# Nanobody substitutions against a lipoyl-binding domain

A methionine on a strand of the target, flanked by valine and isoleucine side chains, met both CDR1 and CDR2 of the starting nanobody. The target was a lipoyl-binding domain-containing protein from Alphaproteobacteria. All structures were generated computationally, and effects on binding were predicted from those interfaces rather than measured.

Target sequence: MRASASGNNETHALVARAPMPGFVVAITVSPGQSVSAGMALMMIESMKLETIIRSPQDGIVDRIHVKEGESFEHDVVLVTLSKEGR

Starting nanobody: EVQLVESGGGLVQAGGSLRLFCAASGFTEYVYLDAWLRQAPGKRREWVALILRSGETAYAKSVKDRFTISRDNAKNTVSLQMNSLKPEDTAIYFCAKHYRLRGRLSGSWGQGTQVTVSS

The predicted pose of the binder on its target:
């Protein structure tokens, strides 16, 4: 019985959010792909700076909410992850 | 428009090493990144390694600490050193470049080079 233990730590989708407005240069993962914390998810450009958006935790890529060449605002969800194996 | 040509693929035993090369030609205004991708039979193409204009690198989980991407700007080449190869590294390997042309983001991919790792 594990009803109350830690649902928000193990079963919730995790998100990688835009740290600043920008546009997508390259997407380096696909839905269904296993990733580890710190692994690159995509490369963006913001205010002429190139930045790698990295996975916040281990997980499986569930959904990618943007396309290469697409602009986005601050704090938009770029990638949703799920827990591996479940 | 950029053209990319991979070379260096082949058959190698598990535990072995191989070095891939990517030669680039054509006009670019600004290069964002160079990358290697691979596609195994029946699977989606996946990113393996990338190197930014700054020199910052990133690797797929499955190849980290075994593969190294490098760039030689004088020769206009990018390479992938692959060590400790495993049968699951068997794939067609493609190099890619993401760049700006006429103010727009563009990308080019080569035709690929086969890497086969026997057990």

Numbering ran sequentially along each chain, without an antibody numbering scheme. The methionine, target Met43, initially touched binder Tyr32, Leu33 and Leu52. Each variant was made from and compared with the parent, the best design up to that point.

## 1. Arg53→Tyr

Binder Arg53, in CDR2, had no consistent contact with the target. With tyrosine there, the variant was predicted to bind more weakly and was dropped. Its placement on the target was uncertain, so contacts could not explain the loss.

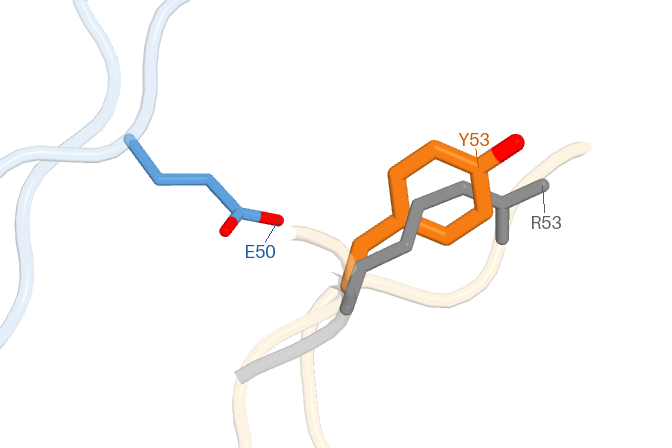
Arg53→Tyr is shown near target Glu50, with the old side chain gray, the new one orange and the target blue. Each close-up shows one of several predicted models, with close polar atoms joined by dashes; some don't hold up in repeat predictions, and the text doesn't count them.

## 2. Leu52→Ala

Alanine replaced CDR2 Leu52, which had rested against target Met43 and Ile52. The calculation favored the variant, and it became the parent. Ala52 only grazed those residues, and binder Tyr32 lost its packing on Met43. Fewer contacts did not readily explain a gain, though leucine may have crowded this spot.

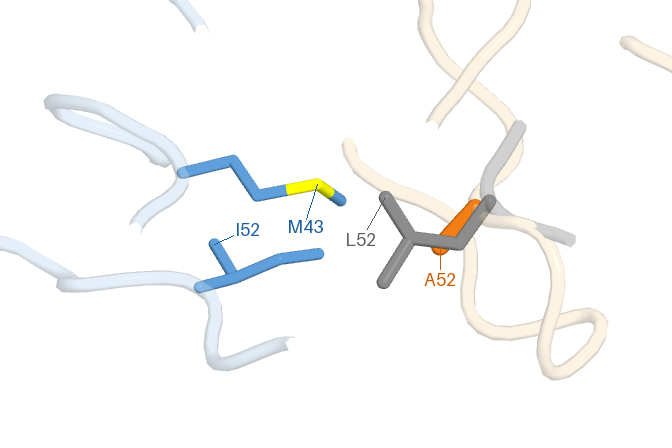
Leu52→Ala is shown with target Met43 and Ile52.

## 3. Ala58→Met

Ala58 in CDR2, lightly touching target Ala40 and Arg54, was changed to methionine. The predicted loss was large, and alanine stayed. Met58 lay against target Met39 and Ala40, but binder Glu56 lost its contact with target Ile52. The longer side chain may have displaced its own loop.

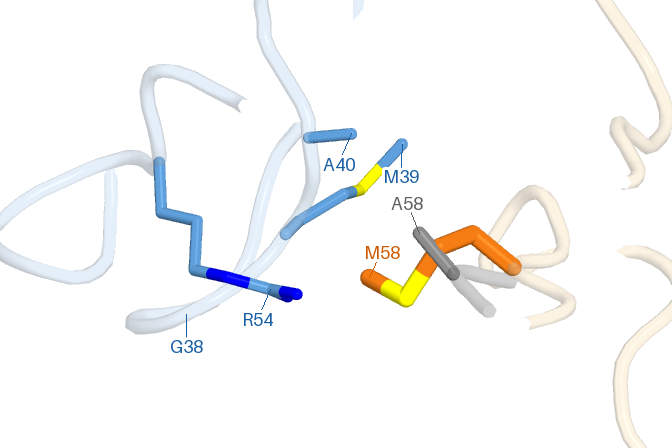
Ala58→Met is shown with target Met39, Ala40 and Arg54.

## 4. His98→Arg

In CDR3, arginine replaced His98, which in the parent lay against target Val25 and Ala26. This variant was predicted to bind more tightly and was carried forward. Arg98 kept the Val25 packing, hydrogen-bonded to that residue's backbone and formed a salt bridge with target Glu68. The reach and positive charge of arginine probably suited this acidic neighbor.

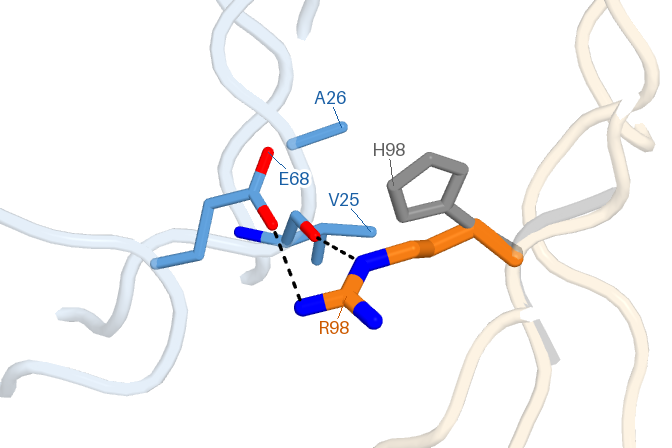
His98→Arg is shown with target Val25, Ala26 and Glu68.

## 5. Glu56→Trp

CDR2 Glu56 leaned on target Ile52 and formed a salt bridge with target Arg54. Tryptophan in its place was strongly disfavored by the calculation, so the parent stood. The ring contacted target Ala40 and Ile52, and binder Leu50 reached target Thr28. However, both the salt bridge and the backbone hydrogen bond from binder Thr57 to Arg54 disappeared. Added packing apparently could not replace these polar links.

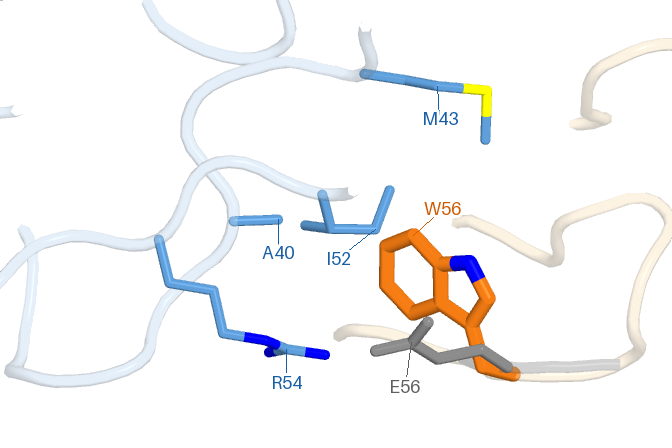
Glu56→Trp is shown with target Ala40, Met43, Ile52 and Arg54.

## 6. Arg100→Ala

Arg100 in CDR3, the salt-bridge partner of target Glu45, was shortened to alanine. The predicted effect was strongly negative, and arginine was retained. The variant could not be placed reliably on the target. Removal of the charge pair was a plausible cause, since alanine cannot form one.

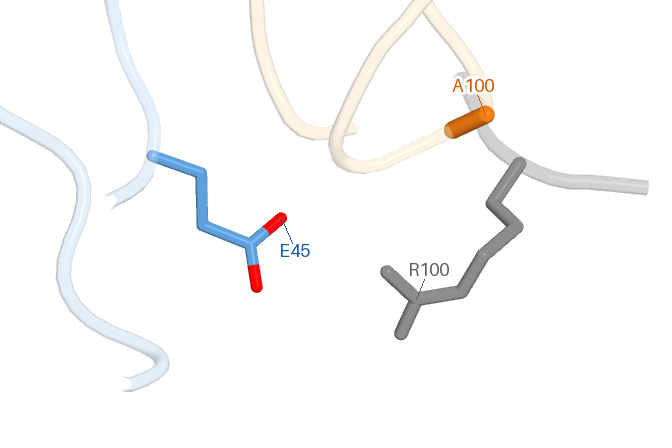
Arg100→Ala is shown near target Glu45, with the variant overlaid on the parent's pose.

## 7. Glu56→Arg

This substitution reversed the charge of binder Glu56, which touched target Ile52 and paired with target Arg54. It was expected to hurt binding and was not kept. Arg56 still contacted Ile52, but the salt bridge and the Thr57 hydrogen bond to Arg54 were gone, as was the bridge between binder Arg100 and target Glu45. The disruption thus seemed to extend beyond one charge pair.

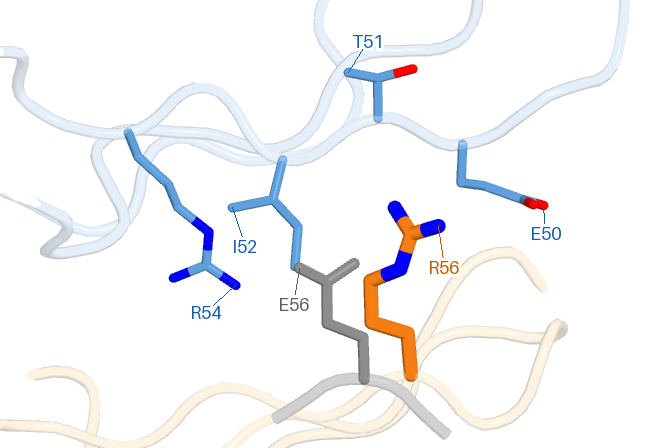
Glu56→Arg is shown with target Glu50, Ile52 and Arg54.

## 8. Ala58→Ser

Serine added a hydroxyl to binder Ala58, which had only brushed target Ala40 and Arg54. A predicted gain made this variant the parent. Ser58 sat against Ala40 and hydrogen-bonded to its backbone, while binder Tyr32 regained target Met43 and binder Leu50 met target Thr28. Unlike methionine, serine probably supplied a polar anchor without demanding much room.

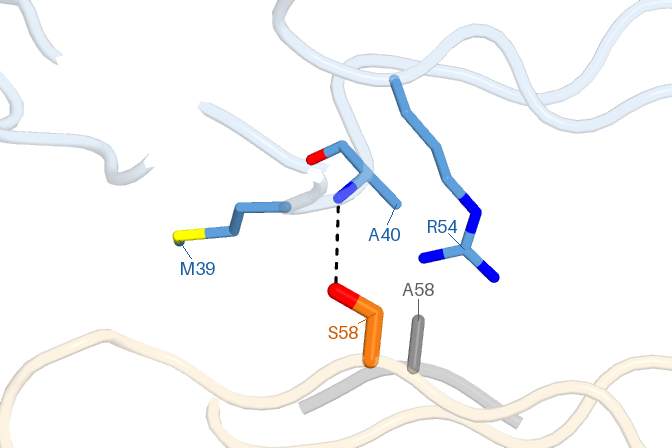
Ala58→Ser is shown with target Met39, Ala40 and Arg54.

## 9. Arg98→Ser

Binder Arg98 engaged target Val25 through packing and a backbone hydrogen bond, and target Glu68 through a salt bridge. The serine variant was predicted to bind more weakly, so arginine stayed. Ser98 made only glancing contact with target Val25 and Ala26, and was presumably too short to reproduce those interactions.

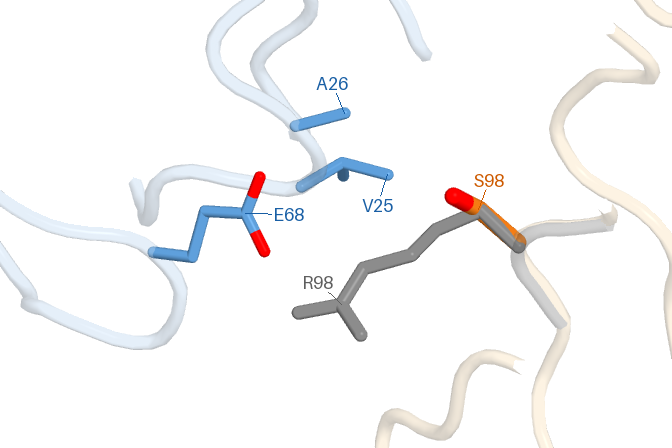
Arg98→Ser is shown with target Val25, Ala26 and Glu68.

## 10. Arg98→His

The original histidine was restored in place of binder Arg98, the partner of target Val25 and Glu68. The calculation disfavored the reversion, leaving the parent unchanged. His98 rested on target Ala26 with neither the hydrogen bond nor the salt bridge, again suggesting that a long, positively charged side chain suited this position.

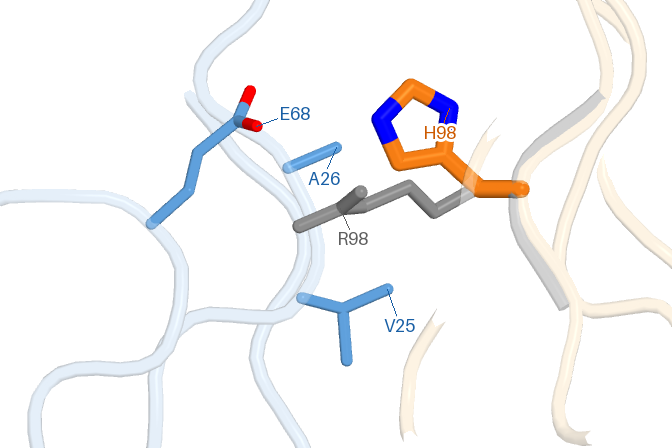
Arg98→His is shown with target Val25, Ala26 and Glu68.

## 11. Leu33→Asn

Leu33 in CDR1, which lay against target Met43, became asparagine, a polar residue of similar size. A large predicted loss ruled the variant out. Asn33 still touched Met43, and binder Tyr32 and Leu105 gained contacts with target Glu50 and Phe23, respectively, but binder Thr57 lost its hydrogen bond to target Arg54. An amide was probably a poor partner for the nonpolar methionine, since burying it costs hydrogen bonds to water.

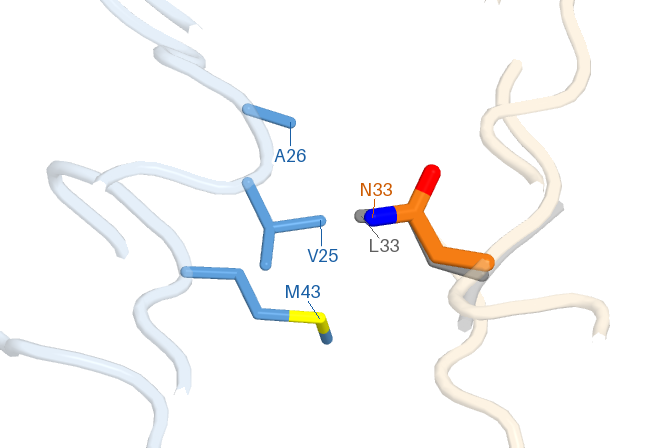
Leu33→Asn is shown with target Val25, Ala26 and Met43.

## 12. Leu105→Val

Valine replaced CDR3 Leu105, which contacted target Val25. Predicted binding was essentially unchanged, and the parent kept leucine. Val105 met target Phe23 instead, so one hydrophobic contact appeared to have been traded for a comparable one.

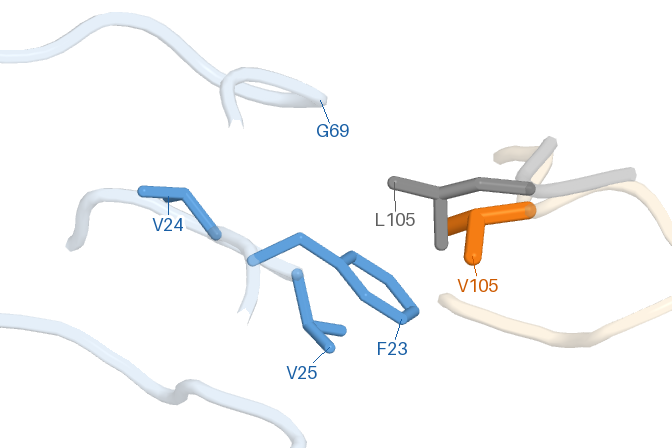
Leu105→Val is shown with target Phe23, Val24 and Val25.

## 13. Ala52→Val

Binder Ala52, scarcely in contact with target Met43 and Ile52, was enlarged to valine. The variant was predicted to bind much more weakly and was discarded. Val52 packed against both residues, and binder Tyr32 and Trp47 added packing on target Glu50 and Ile27, respectively. Yet the hydrogen bond from binder Thr57 to target Arg54 was lost. Together with the leucine result, this suggested that bulk here kept CDR2 from settling against the target.

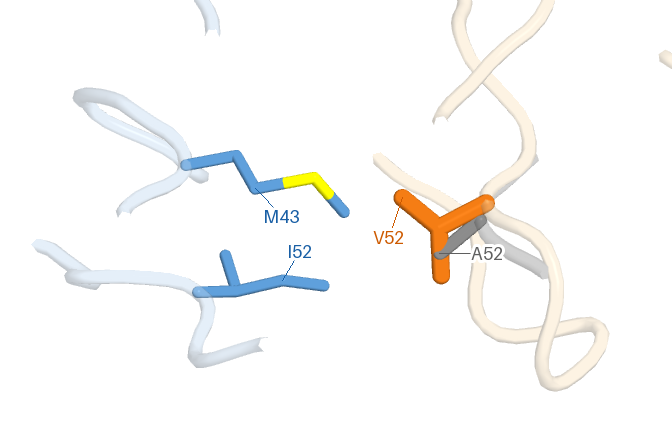
Ala52→Val is shown with target Met43 and Ile52.

## 14. Leu33→Val

Binder Leu33, resting on target Met43, was exchanged for the smaller valine. The predicted effect was about neutral, so leucine remained. Val33 preserved the Met43 contact, while binder Trp47 picked up target Ala26 and binder Arg53 picked up target Glu50. Set beside asparagine, valine suggested that nonpolar character mattered more than exact length.

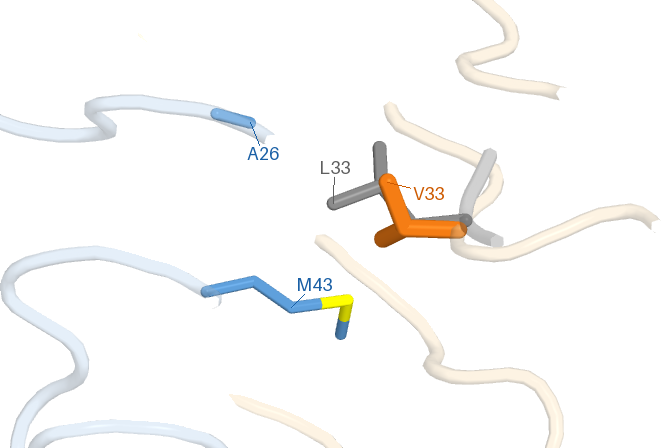
Leu33→Val is shown with target Ala26 and Met43.

## 15. Ser58→Phe

Phenylalanine replaced binder Ser58, which touched target Ala40 and hydrogen-bonded to its backbone. This was expected to hurt binding severely, and serine was kept. No dependable arrangement of the complex emerged. The ring lacked the hydroxyl and, like methionine, was probably too large for the space.

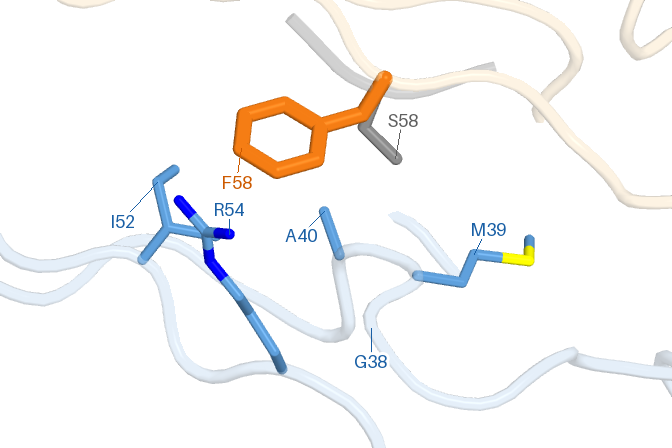
Ser58→Phe is shown with target Met39, Ala40, Ile52 and Arg54.

## 16. Glu56→Met

Binder Glu56, in contact with target Ile52 and paired with target Arg54, was changed to uncharged methionine. The calculation strongly disfavored it, and the parent stood. Met56 retained the Ile52 contact without the salt bridge. Binder Thr57 lost its hydrogen bond to Arg54, and binder Tyr32 and Ser58 lost packing on target Met43 and Ala40, respectively. Every replacement at position 56 had kept Ile52 but given up Arg54, pointing to the carboxylate as the important feature.

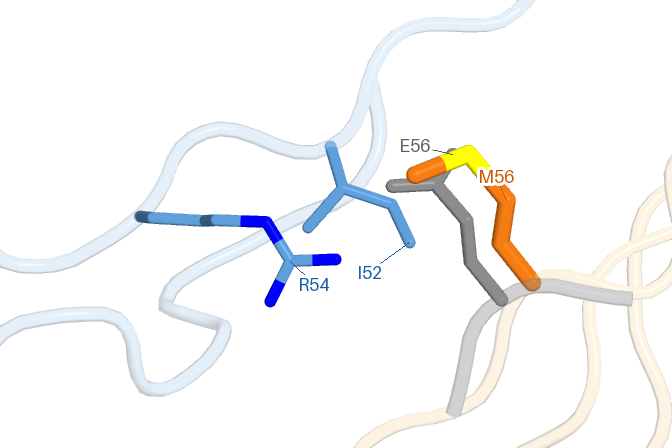
Glu56→Met is shown with target Ile52 and Arg54.

## 17. Leu33→Tyr

Tyrosine took the place of binder Leu33, next to target Met43. The predicted effect was negative, and the substitution was set aside. Tyr33 contacted target Ala26 as well as Met43, but binder Leu50 and Arg98 no longer packed against target Thr28 and Val25, respectively. The larger ring may have lifted these neighbors away.

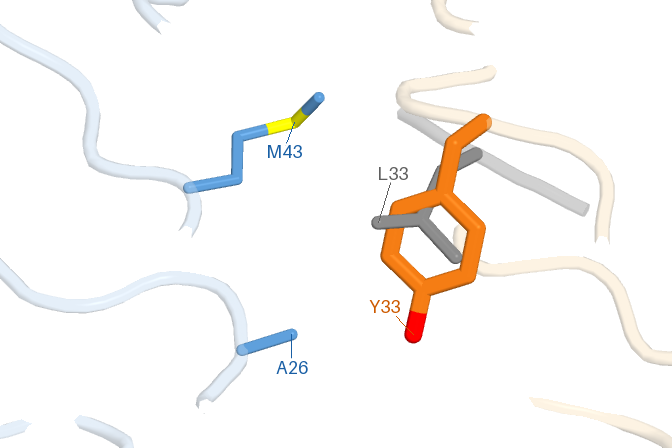
Leu33→Tyr is shown with target Ala26 and Met43.

## The best design and what the predictions favored

Variant 8, carrying Leu52→Ala, Ala58→Ser and His98→Arg, was the best overall. It was predicted to bind much more tightly than the starting nanobody, and its interface was modelled with confidence.

Final nanobody: EVQLVESGGGLVQAGGSLRLFCAASGFTEYVYLDAWLRQAPGKRREWVALIARSGETSYAKSVKDRFTISRDNAKNTVSLQMNSLKPEDTAIYFCAKRYRLRGRLSGSWGQGTQVTVSS

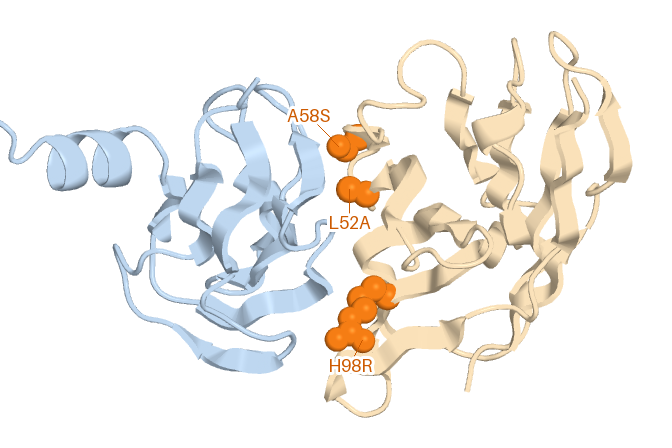
The final complex is shown with the target pale blue, the binder pale orange and the side chains that differ from the start as orange spheres.

Several binder contacts in this interface were never varied: Tyr30 with target Glu50, Tyr32 with Val25, Met43 and Glu45, Trp47 with Ile27 and Thr28, Leu50 with Thr28, and Lys61 with Ser34 and Glu84. Their individual contributions remained untested.

Among the varied positions, the predictions favored complementary charges around a modest hydrophobic patch. Binder Glu56, Arg98 and Arg100 paired with target Arg54, Glu68 and Glu45, respectively. Leucine or valine suited binder position 33, against target Met43, and position 105, near target Val25 or Phe23. In CDR2, small residues were preferred: alanine at 52 and a hydrogen-bonding serine at 58.

The predictions disfavored removing those charges, adding bulk at 52 or 58, and placing asparagine at 33 or tyrosine at 33 or 53. Extra packing did not compensate in any variant that lost the backbone hydrogen bond between binder Thr57 and target Arg54.